# Nanobody variants at the surface of a RelE/ParE family toxin

## The starting interface

The starting design was a 122-residue nanobody (VHH) modelled against a type II toxin-antitoxin system RelE/ParE family toxin from Methanomicrobiales. All structures and binding effects were computed and would need confirmation by experiment.

Target sequence: MGLYEILVKAGAEKDITRLPYDVVPRILKKIEALSETPIPHGARKVSGTESLYRIRAGDYRIIYEVSHERRQITIVYVRHRHSAYRRL

Starting binder sequence: QVQLQESGGGLVQPGGSLRLSCAASGFTFEIRWMSWVRQAPGEGREWVSSIMVSLGNTYYDDSVKGRFTIARDNVKNTLYLLMDSLKSDDTAVYYCTTFYRDPALGLYRLVWGQGTQVTVSS

Co-folded model of the target and the binder:
């Protein structure tokens, strides 16, 4: 282990449950990889925030928060890139 | 808290089969997803398969689809991974993981077992 702890907000868990069947594996794989590499290649910091990042998984974005101090990653939401929502 | 304990690993020849088990105990009614993740020597961890507890939907990484089957016994709170047609590339420590709802935090927490070694020797 010795990796970042993964936490998931309730809204993000609901987002994952609603994903198309064939998208779920890609999302879960990306989330698991964050525990080893919190800021992978292609991750972008969300402008105007201290610790929010986003990564893409096909047409979806995973928005997450990184705490290096606590060695924690919190998955905030998983949304289609063309979603009307631009929230936490 | 939820506690996870894996078992059923071992040494097998290519083409062989194993059944891994993961016993869950503690506040198991808060479990929403259960998964298998593996780590080969000198490599990072790789997600293998998941089951959504409420609906029973199962998901697999492409590398194991058609060879591995994830299943859960809701009565015993035991997760299984039935592995067939094993290859040397499947050699790894296999971990059982789960998201459970931590009521104190209002967040889902990823919990890990200690792992069970699977070795496929050529």
């Amino acid at each position: 282990m010795g990796l970042y702890e993964i936490l998931v907000k309730a809204g993000a868990e609901k987002d994952i449950t609603r994903l198309p069947y064939d998208v779920v594996p890609r999302i879960l794989k990306k989330i698991e990889a964050l525990s080893e590499t919190p800021i992978p290649h292609g991750a972008r910091k969300v402008s105007g925030t201290e610790s929010l990042y986003r990564i893409r998984a096909g047409d979806y974005r995973i928005i997450y928060e990184v705490s290096h101090e606590r060695r924690q990653i919190t998955i905030v939401y998983v949304r289609h890139r063309h979603s009307a929502y631009r929230r936490l | 808290q939820v506690q996870l304990q894996e078992s059923g690993g071992g040494l097998v020849q290519p083409g062989g089969s194993l059944r891994l088990s993961c016993a869950a105990s503690g506040f198991t009614f808060e479990i929403r997803w259960m998964s298998w993740v593996r780590q080969a020597p000198g490599e990072g961890r790789e997600w293998v398969s998941s089951i959504m507890v409420s609906l029973g939907n199962t998901y697999y990484d492409d590398s194991v689809k058609g060879r591995f089957t994830i299943a859960r016994d809701n009565v015993k709170n035991t997760l299984y991974l039935l592995m067939d047609s094993l290859k040397s590339d499947d050699t790894a420590v296999y971990y059982c993981t789960t998201f459970y709802r931590d009521p104190a935090l209002g967040l889902y927490r990823l919990v890990w077992g200690q792992g069970t070694q699977v070795t496929v020797s050529s």

Numbering ran sequentially along each chain, without an antibody scheme. The binder's CDR3 lay along the target strand from E5 to V8, pairing backbone to backbone. CDR1 and CDR2 met helical target residues including E13, T17 and Y21. The framework also took part: binder W47 rested on target P25, L28, K29 and E32, and binder D61 formed a salt bridge with target K29.

Each candidate carried one or two swaps in the template, meaning the best binder up to that point.

## The helical face and the strand edge

The first candidate combined T58->I and R109->Y. Binder T58 had made a backbone hydrogen bond to target Y21, while R109 had formed a salt bridge with target E5 and touched L7. With both swaps, the complex was predicted to be less stable. The Y21 bond and L7 contact survived and the salt bridge did not, but the cost could have come from that loss or from either new side chain.

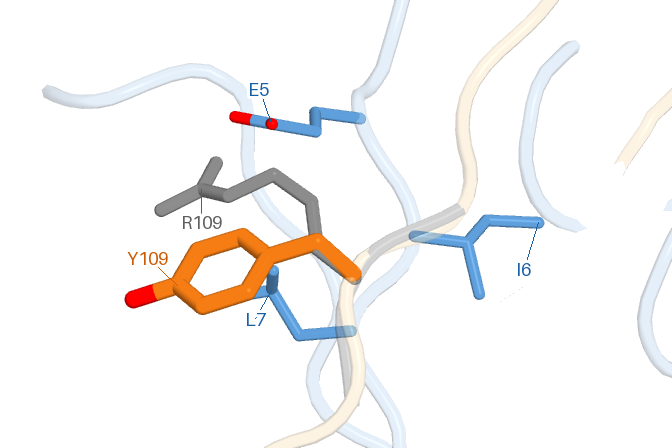
R109->Y beside target E5, I6 and L7, with the old side chain gray, the new one orange and target residues blue. Only one of the repeated predictions is pictured each time, with dashes for its possible hydrogen bonds; the text follows the consensus of the predictions, so the two can differ.

T58->I was next paired with W33->Y. Binder W33, in CDR1, had hydrogen-bonded to target E13 and lain against I16, V24 and L28. Taken together, the swaps appeared to disfavor binding in the model. Y33 reached only target I16, I58 made no lasting contact, and framework contacts with target L3, E32 and E36 were lost. The smaller ring probably spanned the hydrophobic patch poorly, although its effect was not isolated.

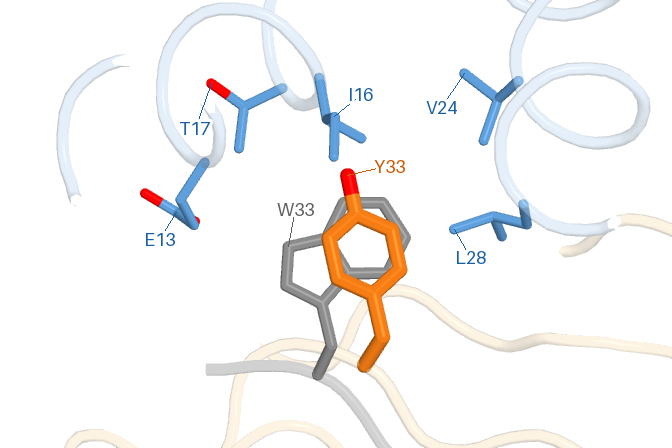
W33->Y among target E13, I16, V24 and L28.

Y59->T replaced a CDR2 ring that had covered target Y21, V24 and P25. With this swap made, recognition was expected to deteriorate. T59 kept only the contact with target Y21, and binder W33 lost its hydrogen bond to target E13. Threonine was probably too short to cover this nonpolar surface and steady the rest of the interface.

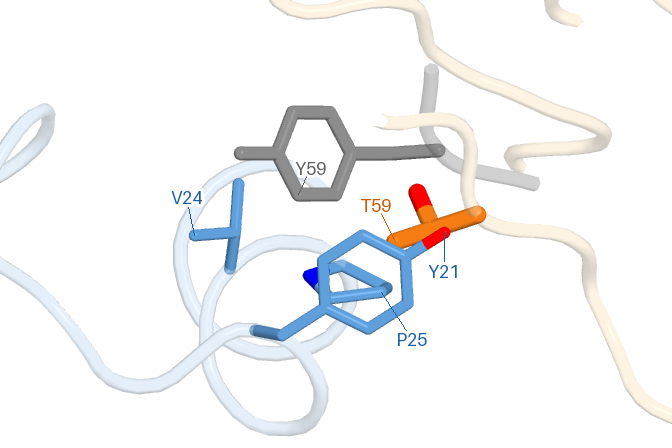
Y59->T against target Y21, V24 and P25.

L110->T altered a CDR3 residue that had leaned on target I6 and paired with its backbone. Carrying it, the binder was predicted to bind better than the template, and it became the new template. T110 gave up the packing and hydrogen-bonded to the backbone of target I6. A small hydroxyl-bearing side chain plausibly suited the exposed polar groups of a strand edge.

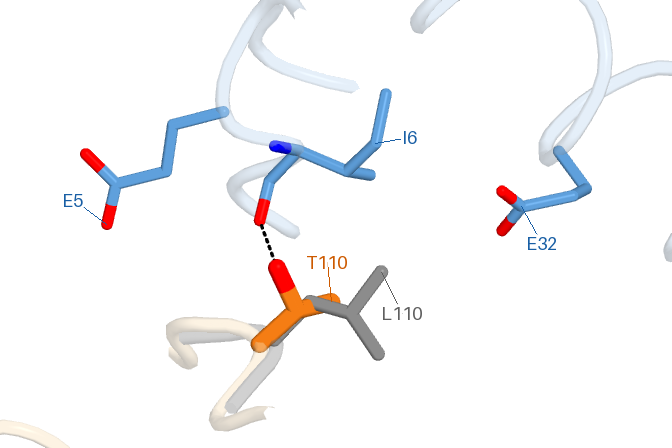
L110->T near target E5, I6 and E32.

## Around target E13 and Y21

W33->I and T110->M replaced the tryptophan spanning target E13, I16, V24 and L28 and the threonine bonded to target I6. Once the binder acquired both, the complex was computed to be less stable. M110 packed and paired with target I6 much as leucine had, whereas I33 found no stable partner. Losing either the broad ring or the hydroxyl could have contributed.

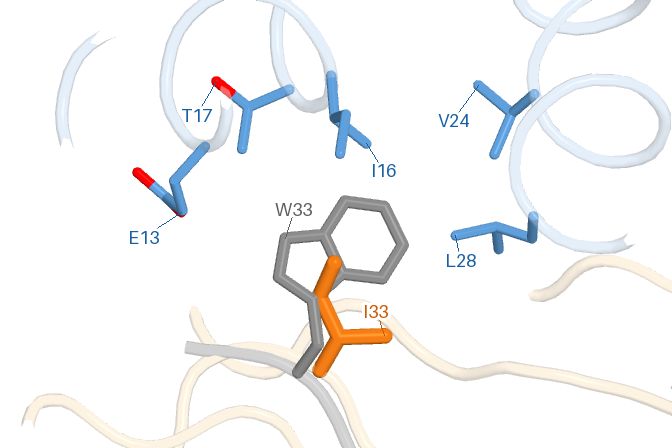
W33->I among target E13, I16, V24 and L28.

Y59->M and Y108->R removed two tyrosines. The first had covered target Y21, V24 and P25; the second had touched target V8, A10 and E13 and paired with the V8 backbone. Together, the swaps appeared to disfavor modelled binding strongly. M59 touched target Y21, V24 and L28, while R108 turned to target E5 and L7. Binder L107 took over the pairing with target V8, and W33 lost target E13 and I16. This suggested that CDR3 had slipped along the strand, though neither swap could be blamed alone.

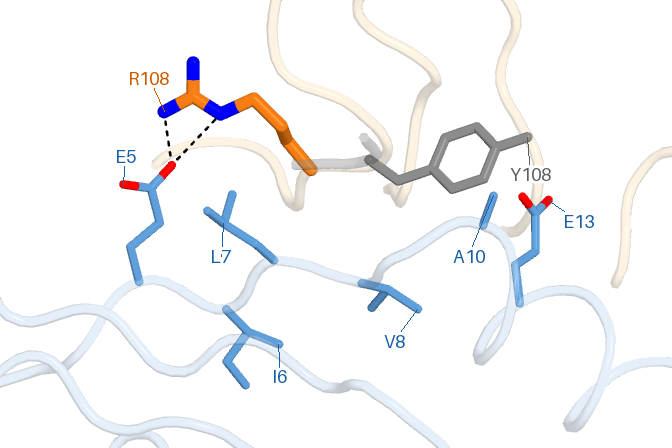
Y108->R alongside target E5, L7, V8, A10 and E13.

R32->H and Y59->N changed the CDR1 arginine that had formed a salt bridge with target E13 and the ring over target Y21, V24 and P25. With these swaps made, recognition was predicted to deteriorate sharply. The binder could not be placed reliably on the target, so no contacts were available to explain the result.

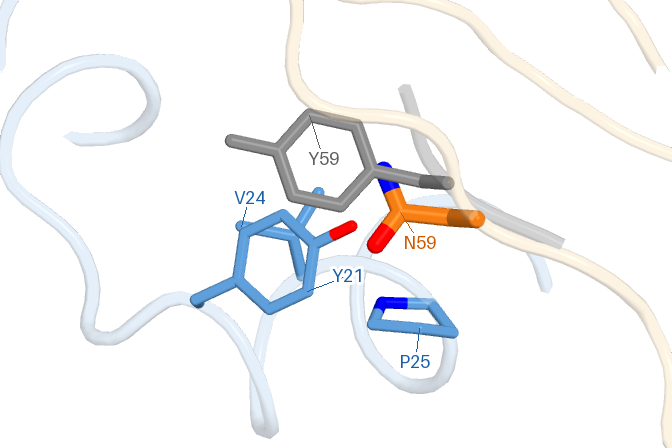
Y59->N with target Y21, V24 and P25.

R32->S changed the same arginine, this time alongside M52->N in CDR2, where methionine had rested on target T17. Carrying both, the binder was expected to bind better than the template, and both were carried forward. S32 touched target E13 without a salt bridge, N52 hydrogen-bonded to target T17, and binder L55 settled against that threonine too. Shorter polar side chains may have let the loops fit the helix more closely.

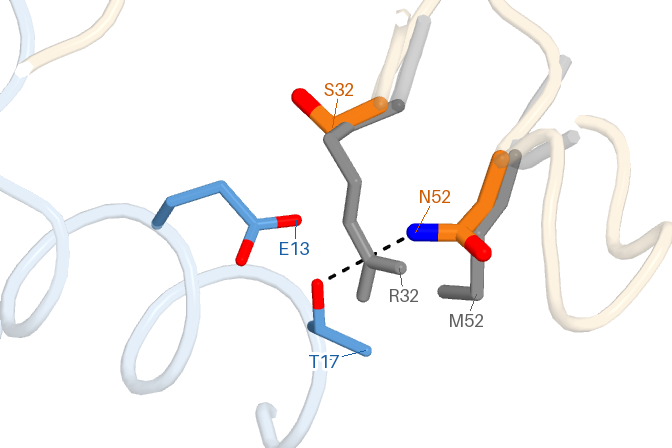
R32->S and M52->N facing target E13 and T17.

Y108->F removed the hydroxyl from the ring lying on target V8, A10 and E13. The resulting complex was predicted to be about as stable as before, and the template kept tyrosine. F108 lost the packing on target V8 but retained the backbone bond and the other contacts, suggesting that the hydroxyl added little.

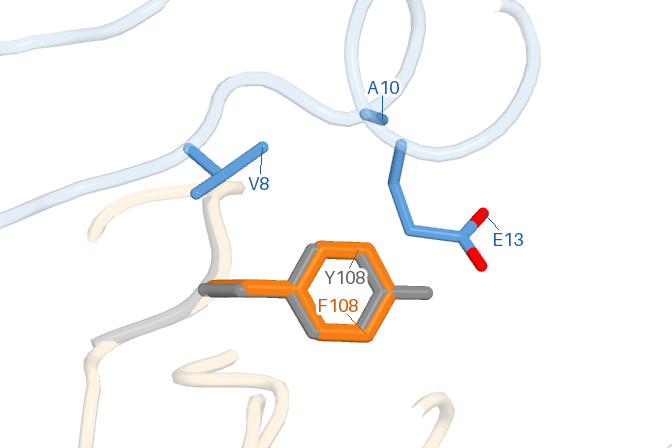
Y108->F beside target V8, A10 and E13.

W33->R was combined with G106->L. The tryptophan had hydrogen-bonded to target E13 and T17 and covered I16, V24 and L28, while the CDR3 glycine had only grazed target A10. As a pair, the swaps appeared to disfavor computed binding. R33 made just a salt bridge with target E13, and L106 gained packing and a backbone bond with target A10. These additions apparently could not replace the tryptophan's hydrophobic coverage.

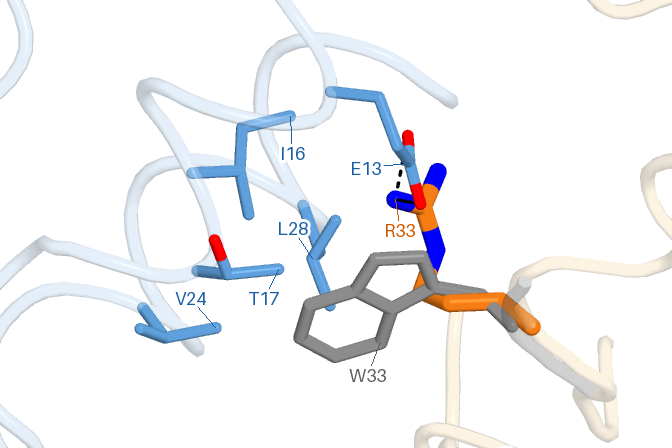
W33->R among target E13, I16, T17, V24 and L28.

## Between the strand and the helices

F29->T and F99->W changed two phenylalanines. Binder F29 had made no persistent target contact, and F99, in CDR3, had touched target V8. With both swaps made, recognition was predicted to improve, and this candidate became the template. T29 still had no regular partner, while W99 reached target V8, I16 and L28. The larger ring bridging strand and helices was the likelier cause, although an indirect effect of T29 was not excluded.

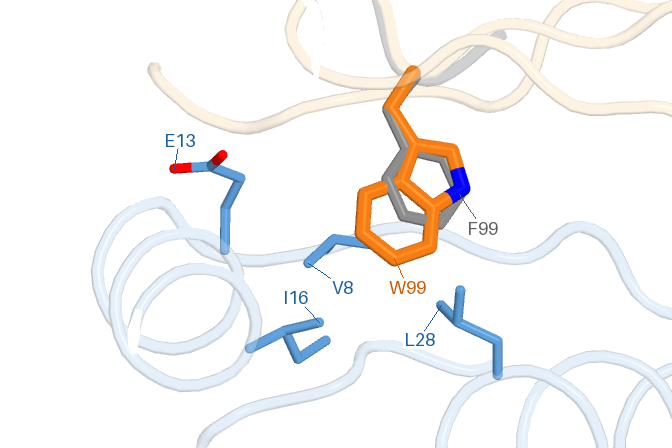
F99->W among target V8, E13, I16 and L28.

Y59->V and T110->W replaced the ring on target Y21, V24 and P25 and the threonine that now held target I6 through both backbone and side chain. Carrying them, the binder was modelled to bind worse than the template. V59 lost target V24. W110 touched target I6, L28, I31 and E32 but made neither hydrogen bond, and binder W33 lost target E13 and L28. The added bulk may have disturbed existing contacts, with the smaller valine possibly adding to the cost.

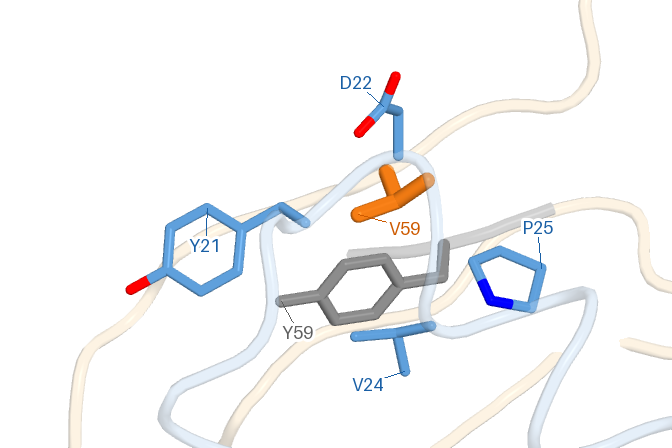
Y59->V near target Y21, D22, V24 and P25.

## The flanks at target L7 and T17

L55->I changed the branching of a CDR2 side chain that had rested on target T17. Taken on its own, it appeared binding-neutral in the model and was not retained. I55 kept that contact, although binder W33 lost its hydrogen bond to the same threonine. Either aliphatic shape seemed adequate.

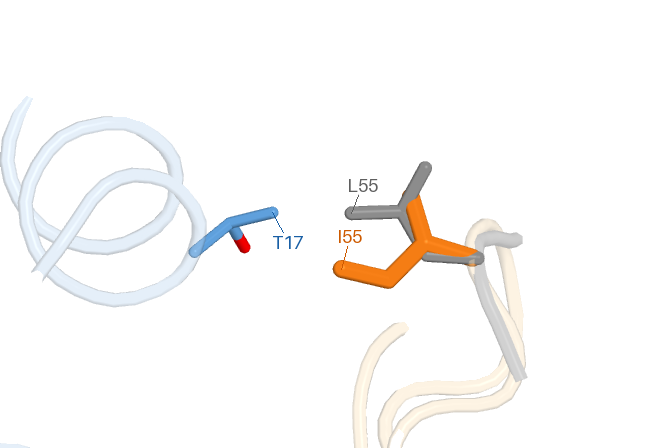
L55->I next to target T17.

R109->I removed the arginine that had paired its charge with target E5 and lain across L7. With this swap made, recognition was expected to continue essentially unaltered, so the template stood. I109 kept only the packing on target L7. The salt bridge therefore seemed dispensable, and its loss alone was unlikely to explain the earlier result of T58->I with R109->Y.

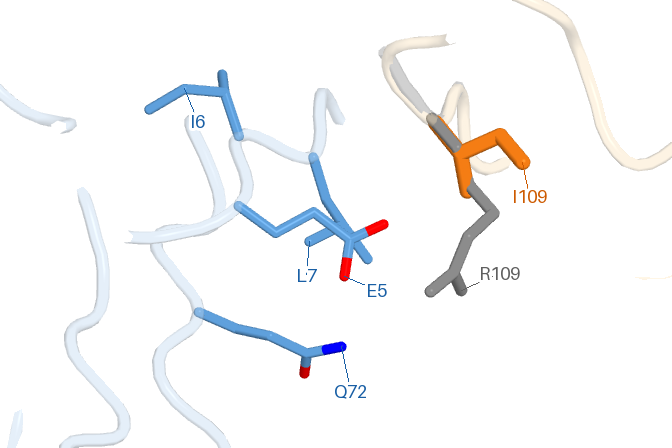
R109->I near target E5, I6, L7 and Q72.

L107->F and Y108->W enlarged neighboring CDR3 residues, the first having touched target L7 and the second target A10 and E13. With both, the complex was computed to be about as stable as before, and neither was kept. F107 extended to target K9 and T74, while W108 lay on target V8 and E13 and preserved the backbone pairing. Binder W33 lost its bond to target T17. The wider contact apparently offered no net benefit.

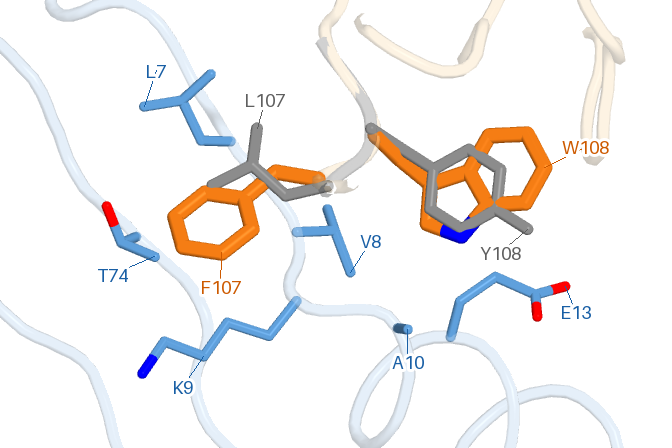
L107->F and Y108->W with target L7, V8, K9, E13 and T74.

Y108->S removed the ring over target A10 and E13 altogether. By itself, it appeared neutral for predicted binding, leaving the template unchanged. S108 kept the backbone bond to target V8. Binder S108 and S32 hydrogen-bonded to target E13, and G106 paired with target A10, perhaps offsetting the lost packing and the loss of both W33 hydrogen bonds. Backbone placement seemed to matter more here than an aromatic ring.

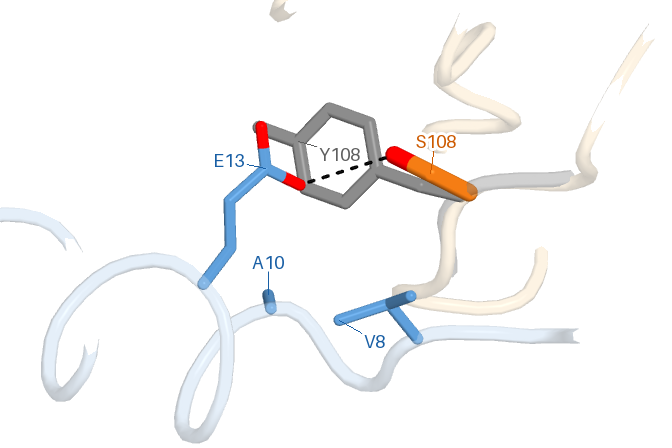
Y108->S beside target V8, A10 and E13.

N52->L and P103->V replaced the asparagine bonded to target T17 and a CDR3 proline with no consistent target contact. With these swaps made, recognition was predicted to stay much the same, and neither was adopted. L52 packed against target T17, which lost its bond from binder W33 and its contact with L55, while V103 remained unengaged. Nonpolar contact apparently could substitute for hydrogen bonding here.

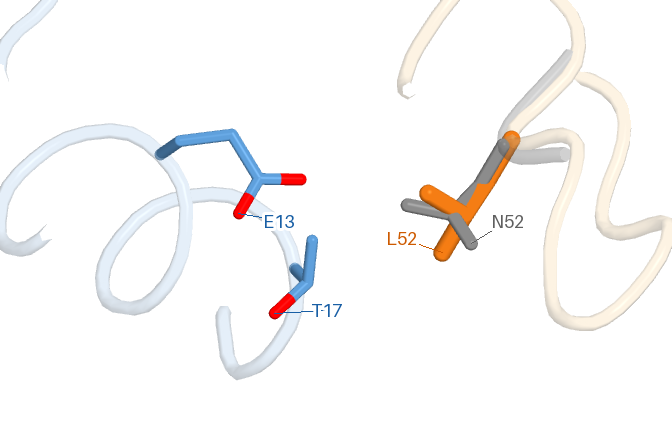
N52->L facing target E13 and T17.

N52->P and L55->F changed both CDR2 residues that had met target T17, one by a hydrogen bond and one by packing. Carrying them, the binder was expected to bind like the template, which stayed in place. P52 made no lasting contact, F55 rested on target T17, and binder W99 added a contact with target E13. The asparagine's hydrogen bond thus seemed inessential.

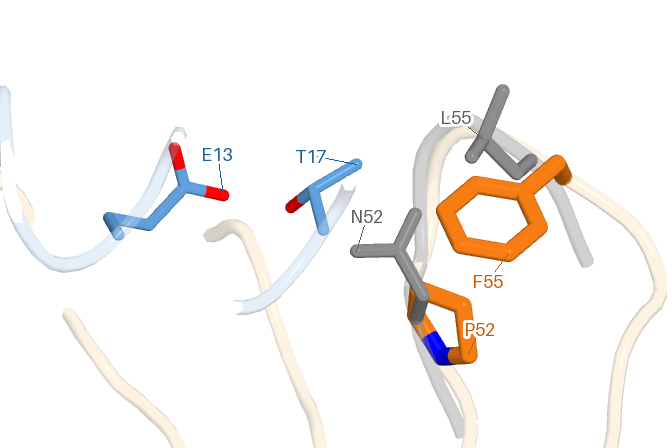
N52->P and L55->F near target E13 and T17.

## The whole interface

The best design overall carried F29->T, R32->S, M52->N, F99->W and L110->T. It ranked far above the start in predicted binding, and its interface was modelled with confidence.

Final binder sequence: QVQLQESGGGLVQPGGSLRLSCAASGFTTEISWMSWVRQAPGEGREWVSSINVSLGNTYYDDSVKGRFTIARDNVKNTLYLLMDSLKSDDTAVYYCTTWYRDPALGLYRTVWGQGTQVTVSS

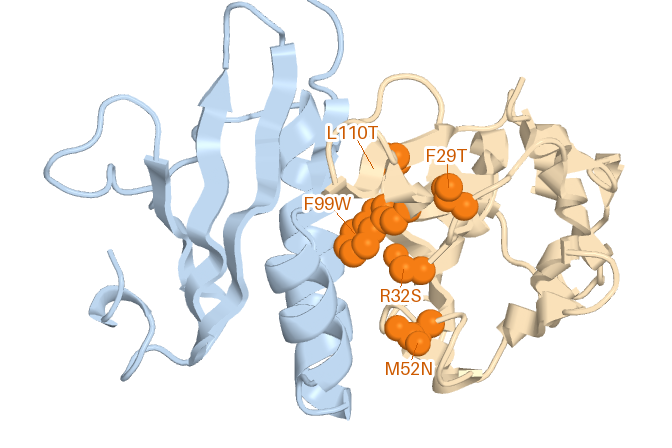
The final complex, with the target pale blue, the binder pale orange and side chains that differ from the start as orange spheres.

The predictions favored large aromatic side chains on the target's hydrophobic face: binder W33 over target I16, V24 and L28, binder Y59 over target Y21, V24 and P25, and probably binder W99 between target V8 and the helices. Along the strand, they favored backbone pairing with target I6 and V8, with a small hydrogen-bonding threonine at binder position 110. Framework residues V37, R45, W47, D61 and W112 completed the interface but were never varied.

Serine at binder position 32 and asparagine at 52 were favored as a pair, although 52 also accepted leucine or proline. Binder positions 55, 107, 108 and 109 tolerated some swaps without gain. The predictions argued against candidates that replaced W33 or Y59, put a bulky hydrophobic residue at 110, or shifted CDR3 along the strand, even when new salt bridges formed in exchange.